# Reading an antibody interface on a cyclic nucleotide-binding domain

The surface this antibody covers is built mainly from helices and neighbouring strands, with hydrophobic side chains lying among arginines, a lysine and glutamines. It belongs to a cyclic nucleotide-binding domain-containing protein from Hyphomicrobiales, and the binder is an Fv, a pair of heavy and light variable domains. Every structure and effect here is computed, with nothing measured in a lab.

Target sequence: MTIEKCINEYDASEMIFEEGSTGRELFVVLDGKVDIVKNSGADRTVIVTLGKGEFFGEMAVIDGSARSASAVAAIAGTRVMRINHARFVYLVSQQPAFALMIMDALSKRLRASNAVNFRTAAP

Starting Fv: VH: EVQLVQSGAEVKKPGASVKVSCKASGYDFEIFIWHWVRQAPGQGLEWIGGILPLFGLTFYRRKFQGRVTMTADTSTSTVYMELSSLRSEDTAVYYCARVLFPETEFDYWGQGTLVTVSS VL: DVQVTQSPSSLSASVGDRVTITCRSSESFSILGVENKASWYLHKPGKAPQLLIYETSNRASGVPDRFSGSGSGTDFTLTISSLQPEDFATYYCQQHYDGTITFGQGTKVEIK

Predicted structure:
């Protein structure tokens, strides 16, 4: 069954992928919560917590870079759908609405980032 | 295991609308793309469009844009296709079928719903 | 719009014959090593279509070994190595391009 090949379930605090690792998969949260975590020395900082319908790992799948942060299941029973690079390219080429959805999410994240930077940089 | 059960046959007059339902069994209703495909008498299969509840996305073949609306009710695991401004050439058997979102093939189909448009 | 053309439109064959159906699209893509794929369906009157082959060459669950698929680019083939009486049906290829799903016009296989 294709569904078992592309859906994974995690316990709380279980690692989905680690910062600096190589991988070319996009993930979509189906249930539960996923924390995006950045390490700074011994400290770990949760950058954002993602819920149902949100995706992560898109930068590595798009540009081939190493994972820029870790992804960790925040609660038990978290399920994610895994989309490998070949399938991502296929979906983008065959389903332009999928690409537009990704672009819209990235645009919103960029606007949120700019709003924070403007506030913190203001004299 | 997985069953897609469609609503019954409809007879409509030209200019009317029809709404066909498709109730799915199984888990994870919202991660599938629920498609509609029709076959007119003596013709081949024709894709109409689909809906992906996970992201709230709809995809309509250009020929049907403006006449078709697809909706999904996650609480009842039911998808709907409404086709308006019916014409005699819309007479067909309408099938719902599903695709797991990252895939492209239809793994399960409904039993079909005959829609007859006649004066 | 992508056009998908099957050949032949119909054929007659005897039980035991090897049958080959082709499916050609008017356009293809190959981006970052990702290639076009085709699916094949069997359709009998009064029944829903049945998936035979997915991703060009994989048999769906429960599909007999006599069915095989191949191809790449714009050209795809379904082969029935030894036609059986239950194989009388119309066969459709399906391709997916530019957010649109397109079926071939169908190939009716009649058994003599």
């Amino acid at each position: 069954m294709t569904i078992e090949k592309c859906i994974n379930e995690y316990d709380a605090s279980e690692m989905i992928f680690e910062e600096g690792s190589t991988g070319r998969e996009l993930f979509v949260v189906l249930d539960g919560k996923v924390d995006i975590v950045k390490n700074s020395g011994a400290d770990r900082t949760v950058i954002v917590t993602l819920g149902k319908g949100e995706f992560f790992g898109e930068m590595a799948v798009i540009d081939g870079s190493a994972r820029s942060a870790s992804a960790v299941a925040a609660i038990a029973g978290t399920r994610v759908m895994r989309i490998n690079h070949a399938r991502f390219v296929y979906l983008v080429s065959q389903q332009p609405a999928f690409a537009l959805m990704i672009m819209d999410a990235l645009s919103k994240r960029l606007r949120a980032s700019n709003a924070v930077n403007f506030r913190t940089a203001a004299p | 295991e997985v069953q897609l059960v469609q609503s019954g046959a409809e007879v409509k007059k030209p200019g009317a609308s029809v709404k066909v339902s498709c109730k799915a069994s199984g888990y994870d209703f919202e991660i599938f793309i629920w498609h509609w495909v029709r076959q007119a008498p003596g013709q081949g299969l024709e894709w109409i469009g689909g809906i992906l509840p996970l992201f709230g996305l709809t995809f309509y073949r250009r020929k049907f844009q403006g006449r078709v609306t697809m909706t999904a009710d996650t609480s009842t695991s039911t998808v709907y296709m409404e086709l308006s401004s019916l014409r005699s050439e819309d007479t067909a058997v309408y099938y719902c079928a599903r695709v797991l979102f990252p895939e492209t093939e239809f793994d399960y189909w409904g039993q079909g719903t005959l829609v007859t448009v006649s004066s | 719009d992508v056009q998908v053309t099957q050949s032949p439109s119909s054929l007659s064959a005897s039980v035991g014959d090897r049958v080959t159906i082709t499916c050609r699209s008017s356009e293809s893509f190959s981006i970052l090593g990702v290639e076009n794929k085709a699916s094949w369906y069997l359709h009998k009157p009064g029944k829903a279509p049945q998936l035979l082959i997915y991703e060009t060459s994989n048999r769906a669950s429960g599909v007999p070994d006599r069915f095989s698929g191949s191809g790449s680019g714009t050209d795809f083939t379904l082969t029935i190595s030894s036609l059986q009486p239950e194989d009388f049906a119309t066969y459709y290829c399906q391709q997916h391009y530019d957010g649109t799903i397109t079926f071939g016009q169908g190939t009716k296989v009649e058994i003599k």

Binder residues carry H: for the heavy chain or L: for the light, and target residues have no prefix. Numbering runs sequentially along each chain rather than by an antibody scheme. Each design is made from, and compared with, the current lead, initially the starting Fv.

## 1. H:Pro102Leu

What happens when leucine replaces this proline in CDR-H3?

Prediction: Binding stays about the same, and the current lead is kept. Proline rests against Met81 and Arg87, and its backbone hydrogen-bonds to Arg87. Leucine preserves all of that and also reaches Cys6 and Ile83, but nearby H:Leu100 loses Ile3. The gain and the loss may cancel.

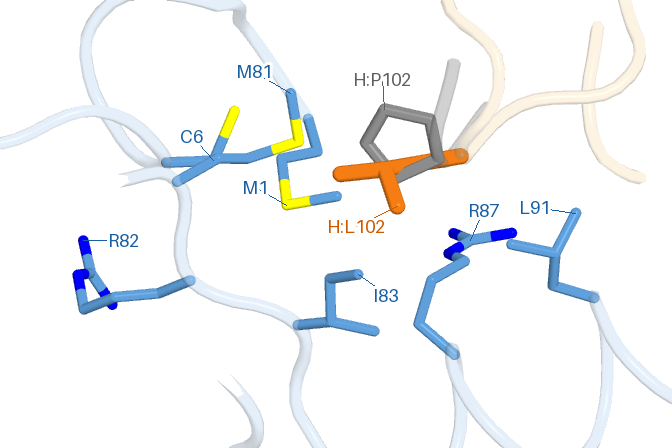
H:Pro102Leu, with the old side chain gray, the new one orange, and target residues including Cys6, Met81, Ile83 and Arg87 blue. Only one of the repeated predictions is pictured each time, with dashes for its possible hydrogen bonds; a bond that most other predictions lack is treated as absent in the text.

## 2. H:Glu103Lys

Does the sign of the charge matter at the next CDR-H3 position?

Prediction: Lysine is expected to hurt. Glutamate forms a salt bridge with Arg87, on a target helix. The variant cannot be placed reliably, so its contacts are unknown, but a positive side chain would presumably turn that attraction into repulsion.

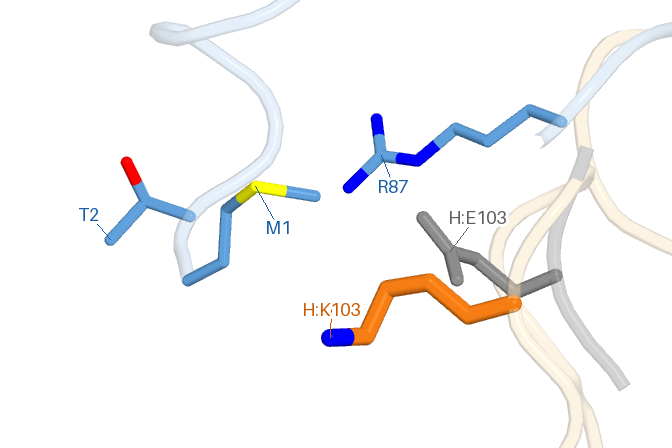
H:Glu103Lys with target residues Met1, Thr2 and Arg87.

## 3. H:Ile31Met

How does one hydrophobic residue compare with another in CDR-H1?

Prediction: With methionine, predicted binding is far weaker. Isoleucine lies against the strand residues Leu30 and Met81. Its compact, branched shape may suit them better than a long, flexible chain, though there is no trustworthy model of the variant complex to confirm this.

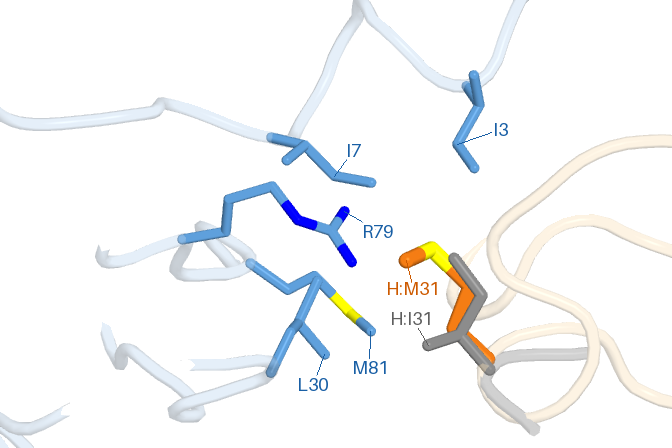
H:Ile31Met with target residues Ile3, Ile7, Leu30, Arg79 and Met81.

## 4. L:Ile31Val

What does trimming a carbon from this CDR-L1 isoleucine do?

Prediction: Binding is essentially unchanged, so isoleucine stays. Both side chains touch Ser93 on a target helix, which suggests that the extra carbon contributes little.

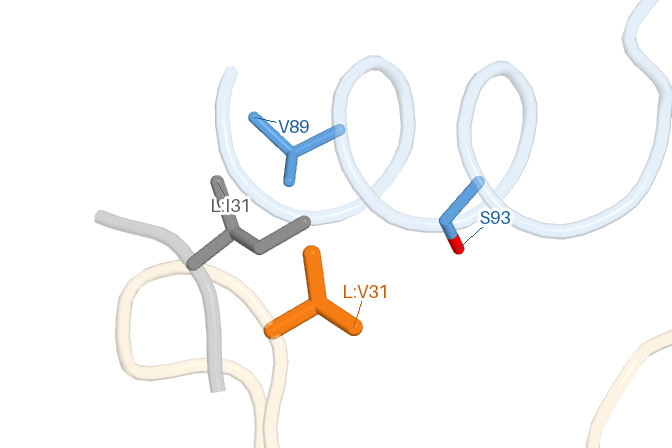
L:Ile31Val beside target residues Val89 and Ser93.

## 5. H:Leu54Val

And if a CDR-H2 leucine is shortened to valine?

Prediction: The change is predicted to weaken binding greatly. Leucine contacts Leu30, while the valine design has no dependable position on the target. Valine branches closer to the backbone and may fall short of Leu30. Losing a carbon can evidently mean very different things at different sites.

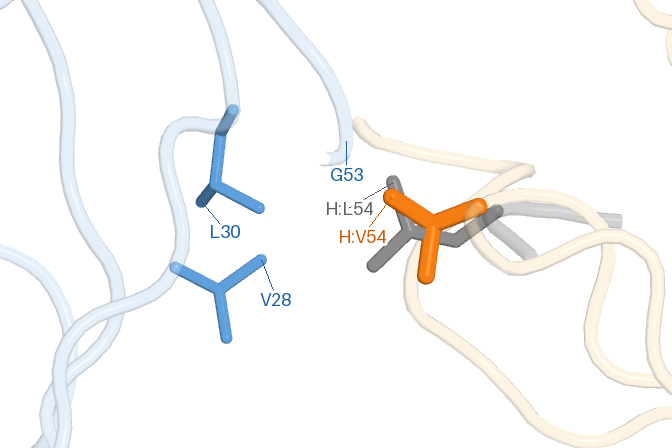
H:Leu54Val with target residues Val28, Leu30 and Gly53.

## 6. H:Leu100Glu

How does an acid fare in place of the CDR-H3 leucine near the target's N-terminus?

Prediction: Modelled binding is weaker. Leucine leans on Ile3. Glutamate still touches Ile3, adds Thr2 and hydrogen-bonds to the Ile3 backbone, while H:Pro102 loses Met81. The new hydrogen bond probably cannot repay both that loss and the cost of drawing a charge out of water.

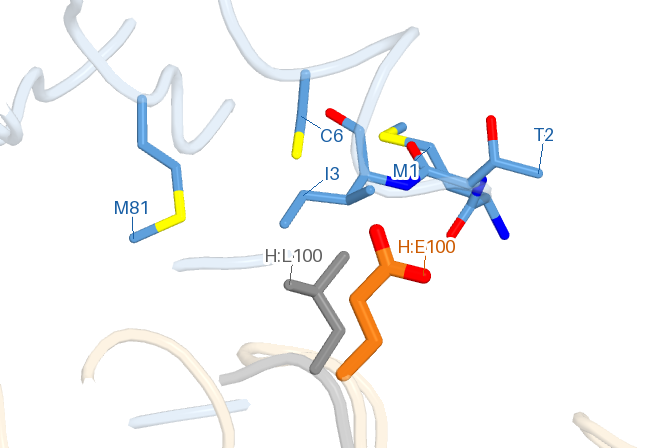
H:Leu100Glu with target residues Met1, Thr2, Ile3, Cys6 and Met81.

## 7. H:Asp28Pro

What follows from exchanging a CDR-H1 aspartate for proline?

Prediction: This is expected to hurt binding. Aspartate pairs with Arg79 on a target strand, a salt bridge that proline cannot make. Proline may also bend the loop, but the variant's placement is too uncertain to separate these explanations.

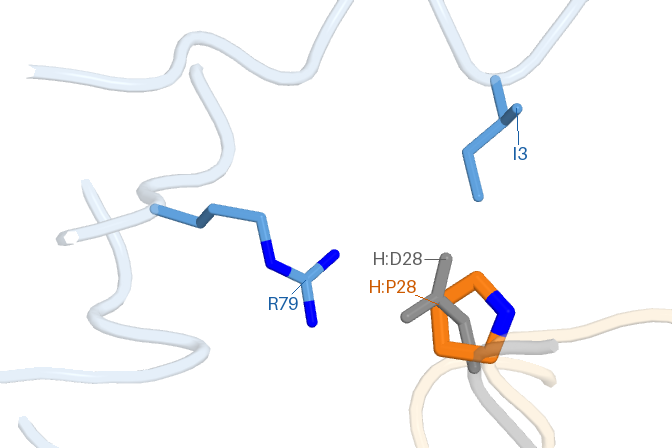
H:Asp28Pro with target residues Ile3 and Arg79.

## 8. L:Lys37Leu

Does it matter if this CDR-L1 lysine becomes leucine?

Prediction: Leucine is predicted to strengthen binding, and this design becomes the current lead. Lysine has no consistent contact with the target, and leucine only grazes Arg87 and Tyr90. Elsewhere, L:His96 gains a backbone hydrogen bond to Tyr90. With so little direct contact, the benefit may come from removing a positive charge near Arg87 or from settling the neighbouring loops.

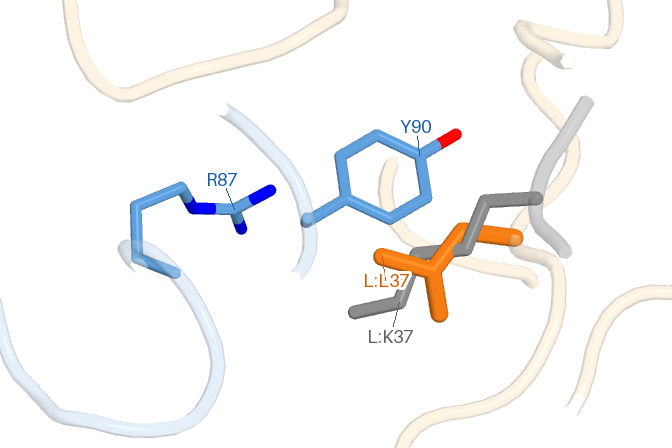
L:Lys37Leu with target residues Arg87 and Tyr90.

## 9. H:Leu100Asn

With L:Leu37 carried forward, how does a neutral polar residue do in place of H:Leu100?

Prediction: Computed binding is much weaker. The leucine's contact with Ile3 disappears, and asparagine finds no lasting partner. The losses spread: H:Phe101 leaves Phe98, H:Thr104 leaves Tyr90, and L:His96 loses its backbone hydrogen bond to Tyr90. Taken with the glutamate result, this suggests that a hydrophobic side chain here helps seat CDR-H3.

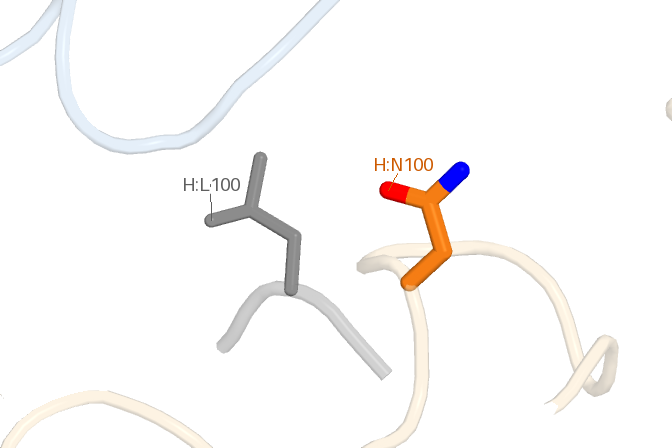
H:Leu100Asn, with the old binder laid onto the new pose and no target residue near enough to draw.

## 10. H:Phe101Tyr

What does adding a hydroxyl to this CDR-H3 ring do?

Prediction: Tyrosine is expected to hurt badly. In the current lead, phenylalanine sits among Met81, Ile83, Leu91 and Phe98, a hydrophobic pocket between strand and helices. No reliable complex emerges for tyrosine. A plausible reading is that its hydroxyl finds neither room nor a hydrogen-bonding partner there.

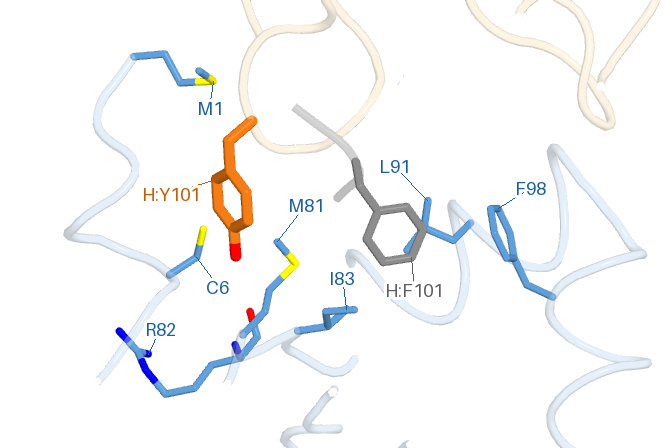
H:Phe101Tyr laid onto the earlier design's pose, with target residues including Met81, Ile83, Leu91 and Phe98.

## 11. L:Asp98Leu

What if leucine takes the place of an aspartate in CDR-L3?

Prediction: Modelled binding is stronger, making this design the current lead. Either residue makes a backbone hydrogen bond to Gln94, and leucine adds no packing against the target. Nearby, L:His96 trades its backbone hydrogen bond to Tyr90 for a side-chain one, and L:Tyr97 loses its backbone bond to Gln94. These contacts do not clearly explain the gain.

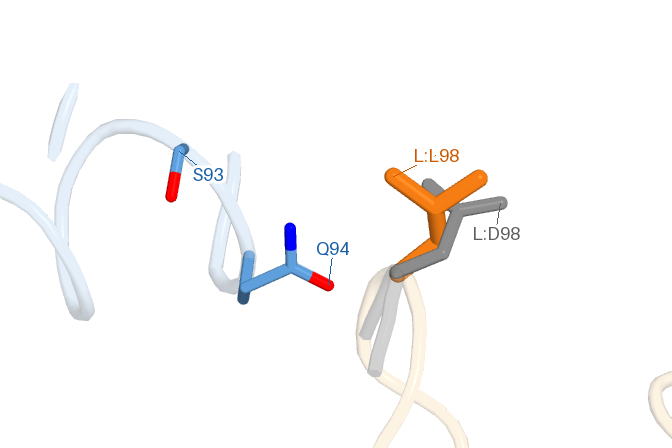
L:Asp98Leu beside target residues Ser93 and Gln94.

## 12. L:Leu98Val

How does valine compare with the leucine just installed?

Prediction: Valine is predicted to weaken binding, so leucine stays. The backbone hydrogen bond to Gln94 persists, and L:Tyr97 even regains its own. Hydrophobic character alone therefore seems insufficient. Leucine may favor a loop shape that aspartate and valine do not, although the contacts leave the cause open.

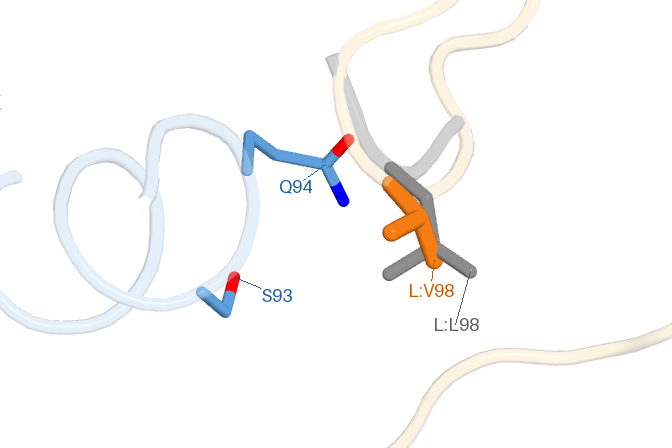
L:Leu98Val beside target residues Ser93 and Gln94.

## 13. H:Phe101Leu

What happens if the ring of H:Phe101 gives way to an aliphatic side chain?

Prediction: Expected binding is far weaker. Leucine keeps Met81, Ile83 and Leu91 but no longer reaches Phe98, and H:Pro102 loses Met81. Since tyrosine also fares poorly, the pocket appears to want a ring that is both large enough to span it and wholly nonpolar.

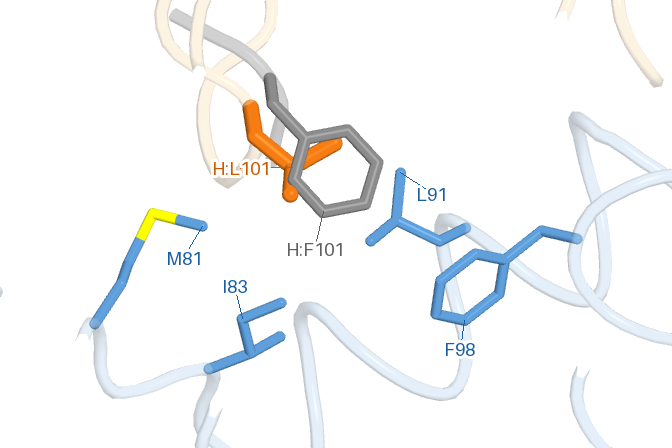
H:Phe101Leu with target residues Met81, Ile83, Leu91 and Phe98.

## 14. H:Leu100Phe

And the opposite exchange, leucine to phenylalanine, one position earlier?

Prediction: The ring is expected to help, and the design takes over as the current lead. Where leucine touches only Ile3, phenylalanine covers Ile3, Cys6 and Met81. H:Phe55 also gains Phe98 and L:His96 gains a hydrogen bond to Gln95, while H:Leu57 loses Met101 and H:Pro102 loses Met81. Broader hydrophobic coverage is the likely benefit, consistent with the poorer results for glutamate and asparagine.

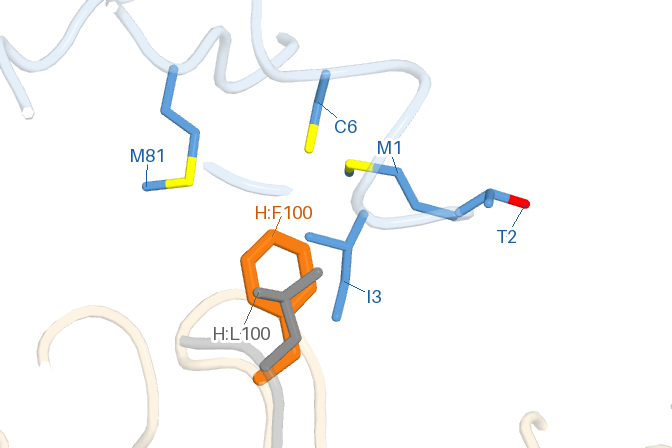
H:Leu100Phe with target residues Met1, Thr2, Ile3, Cys6 and Met81.

## 15. L:Ile31Val

Does this CDR-L1 trim act differently now that other positions have changed?

Prediction: Binding is again about level, and the current lead keeps its isoleucine. Valine retains Ser93 and also touches Val89. Elsewhere, H:Phe55 meets the target's Phe55 and H:Leu57 regains Met101. Extra contacts need not mean stronger predicted binding.

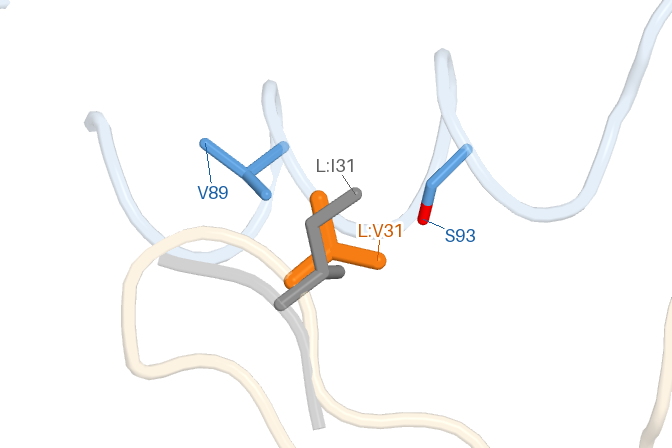
L:Ile31Val with target residues Val89 and Ser93.

## The resulting Fv

The best design overall is design 14, carrying H:Leu100Phe + L:Lys37Leu + L:Asp98Leu. Its predicted binding is far stronger than that of the starting Fv, and its interface is modelled with confidence.

Final Fv: VH: EVQLVQSGAEVKKPGASVKVSCKASGYDFEIFIWHWVRQAPGQGLEWIGGILPLFGLTFYRRKFQGRVTMTADTSTSTVYMELSSLRSEDTAVYYCARVFFPETEFDYWGQGTLVTVSS VL: DVQVTQSPSSLSASVGDRVTITCRSSESFSILGVENLASWYLHKPGKAPQLLIYETSNRASGVPDRFSGSGSGTDFTLTISSLQPEDFATYYCQQHYLGTITFGQGTKVEIK

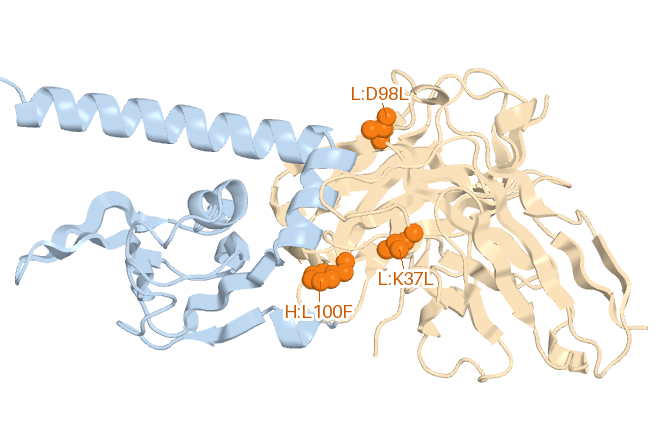
The whole final complex, with the target pale blue, the binder pale orange, and the side chains of H:Leu100Phe + L:Lys37Leu + L:Asp98Leu as orange spheres.

## What does this target want from a binder?

The predictions favor a hydrophobic core supplied by the heavy chain. H:Phe100 covers Ile3, Cys6 and Met81, and H:Phe101 fills the pocket of Met81, Ile83, Leu91 and Phe98. Beside them, H:Ile31 and H:Leu54 meet Leu30, where side-chain shape appears to matter.

Around that core, the modelled interface sets acids against the target's positive charges: H:Asp28 with Arg79, and H:Glu103 with Arg87. H:Glu30 with Lys52 and L:Glu55 with Arg87 follow the same pattern, though neither is varied here.

The light chain lies along the stretch from Ala86 to Gln95, with hydrogen bonds from L:His96 to Tyr90 and Gln95, and backbone bonds from L:Leu98 and L:Gly99 to Gln94. Leucine is the favored residue among those tried at L:37 and L:98, while L:31 accepts isoleucine or valine, much as H:102 accepts proline or leucine.

The predictions argue against polar residues at H:100, tyrosine or leucine at H:101, methionine at H:31, valine at H:54, and giving up the acids at H:28 and H:103 for proline and lysine respectively.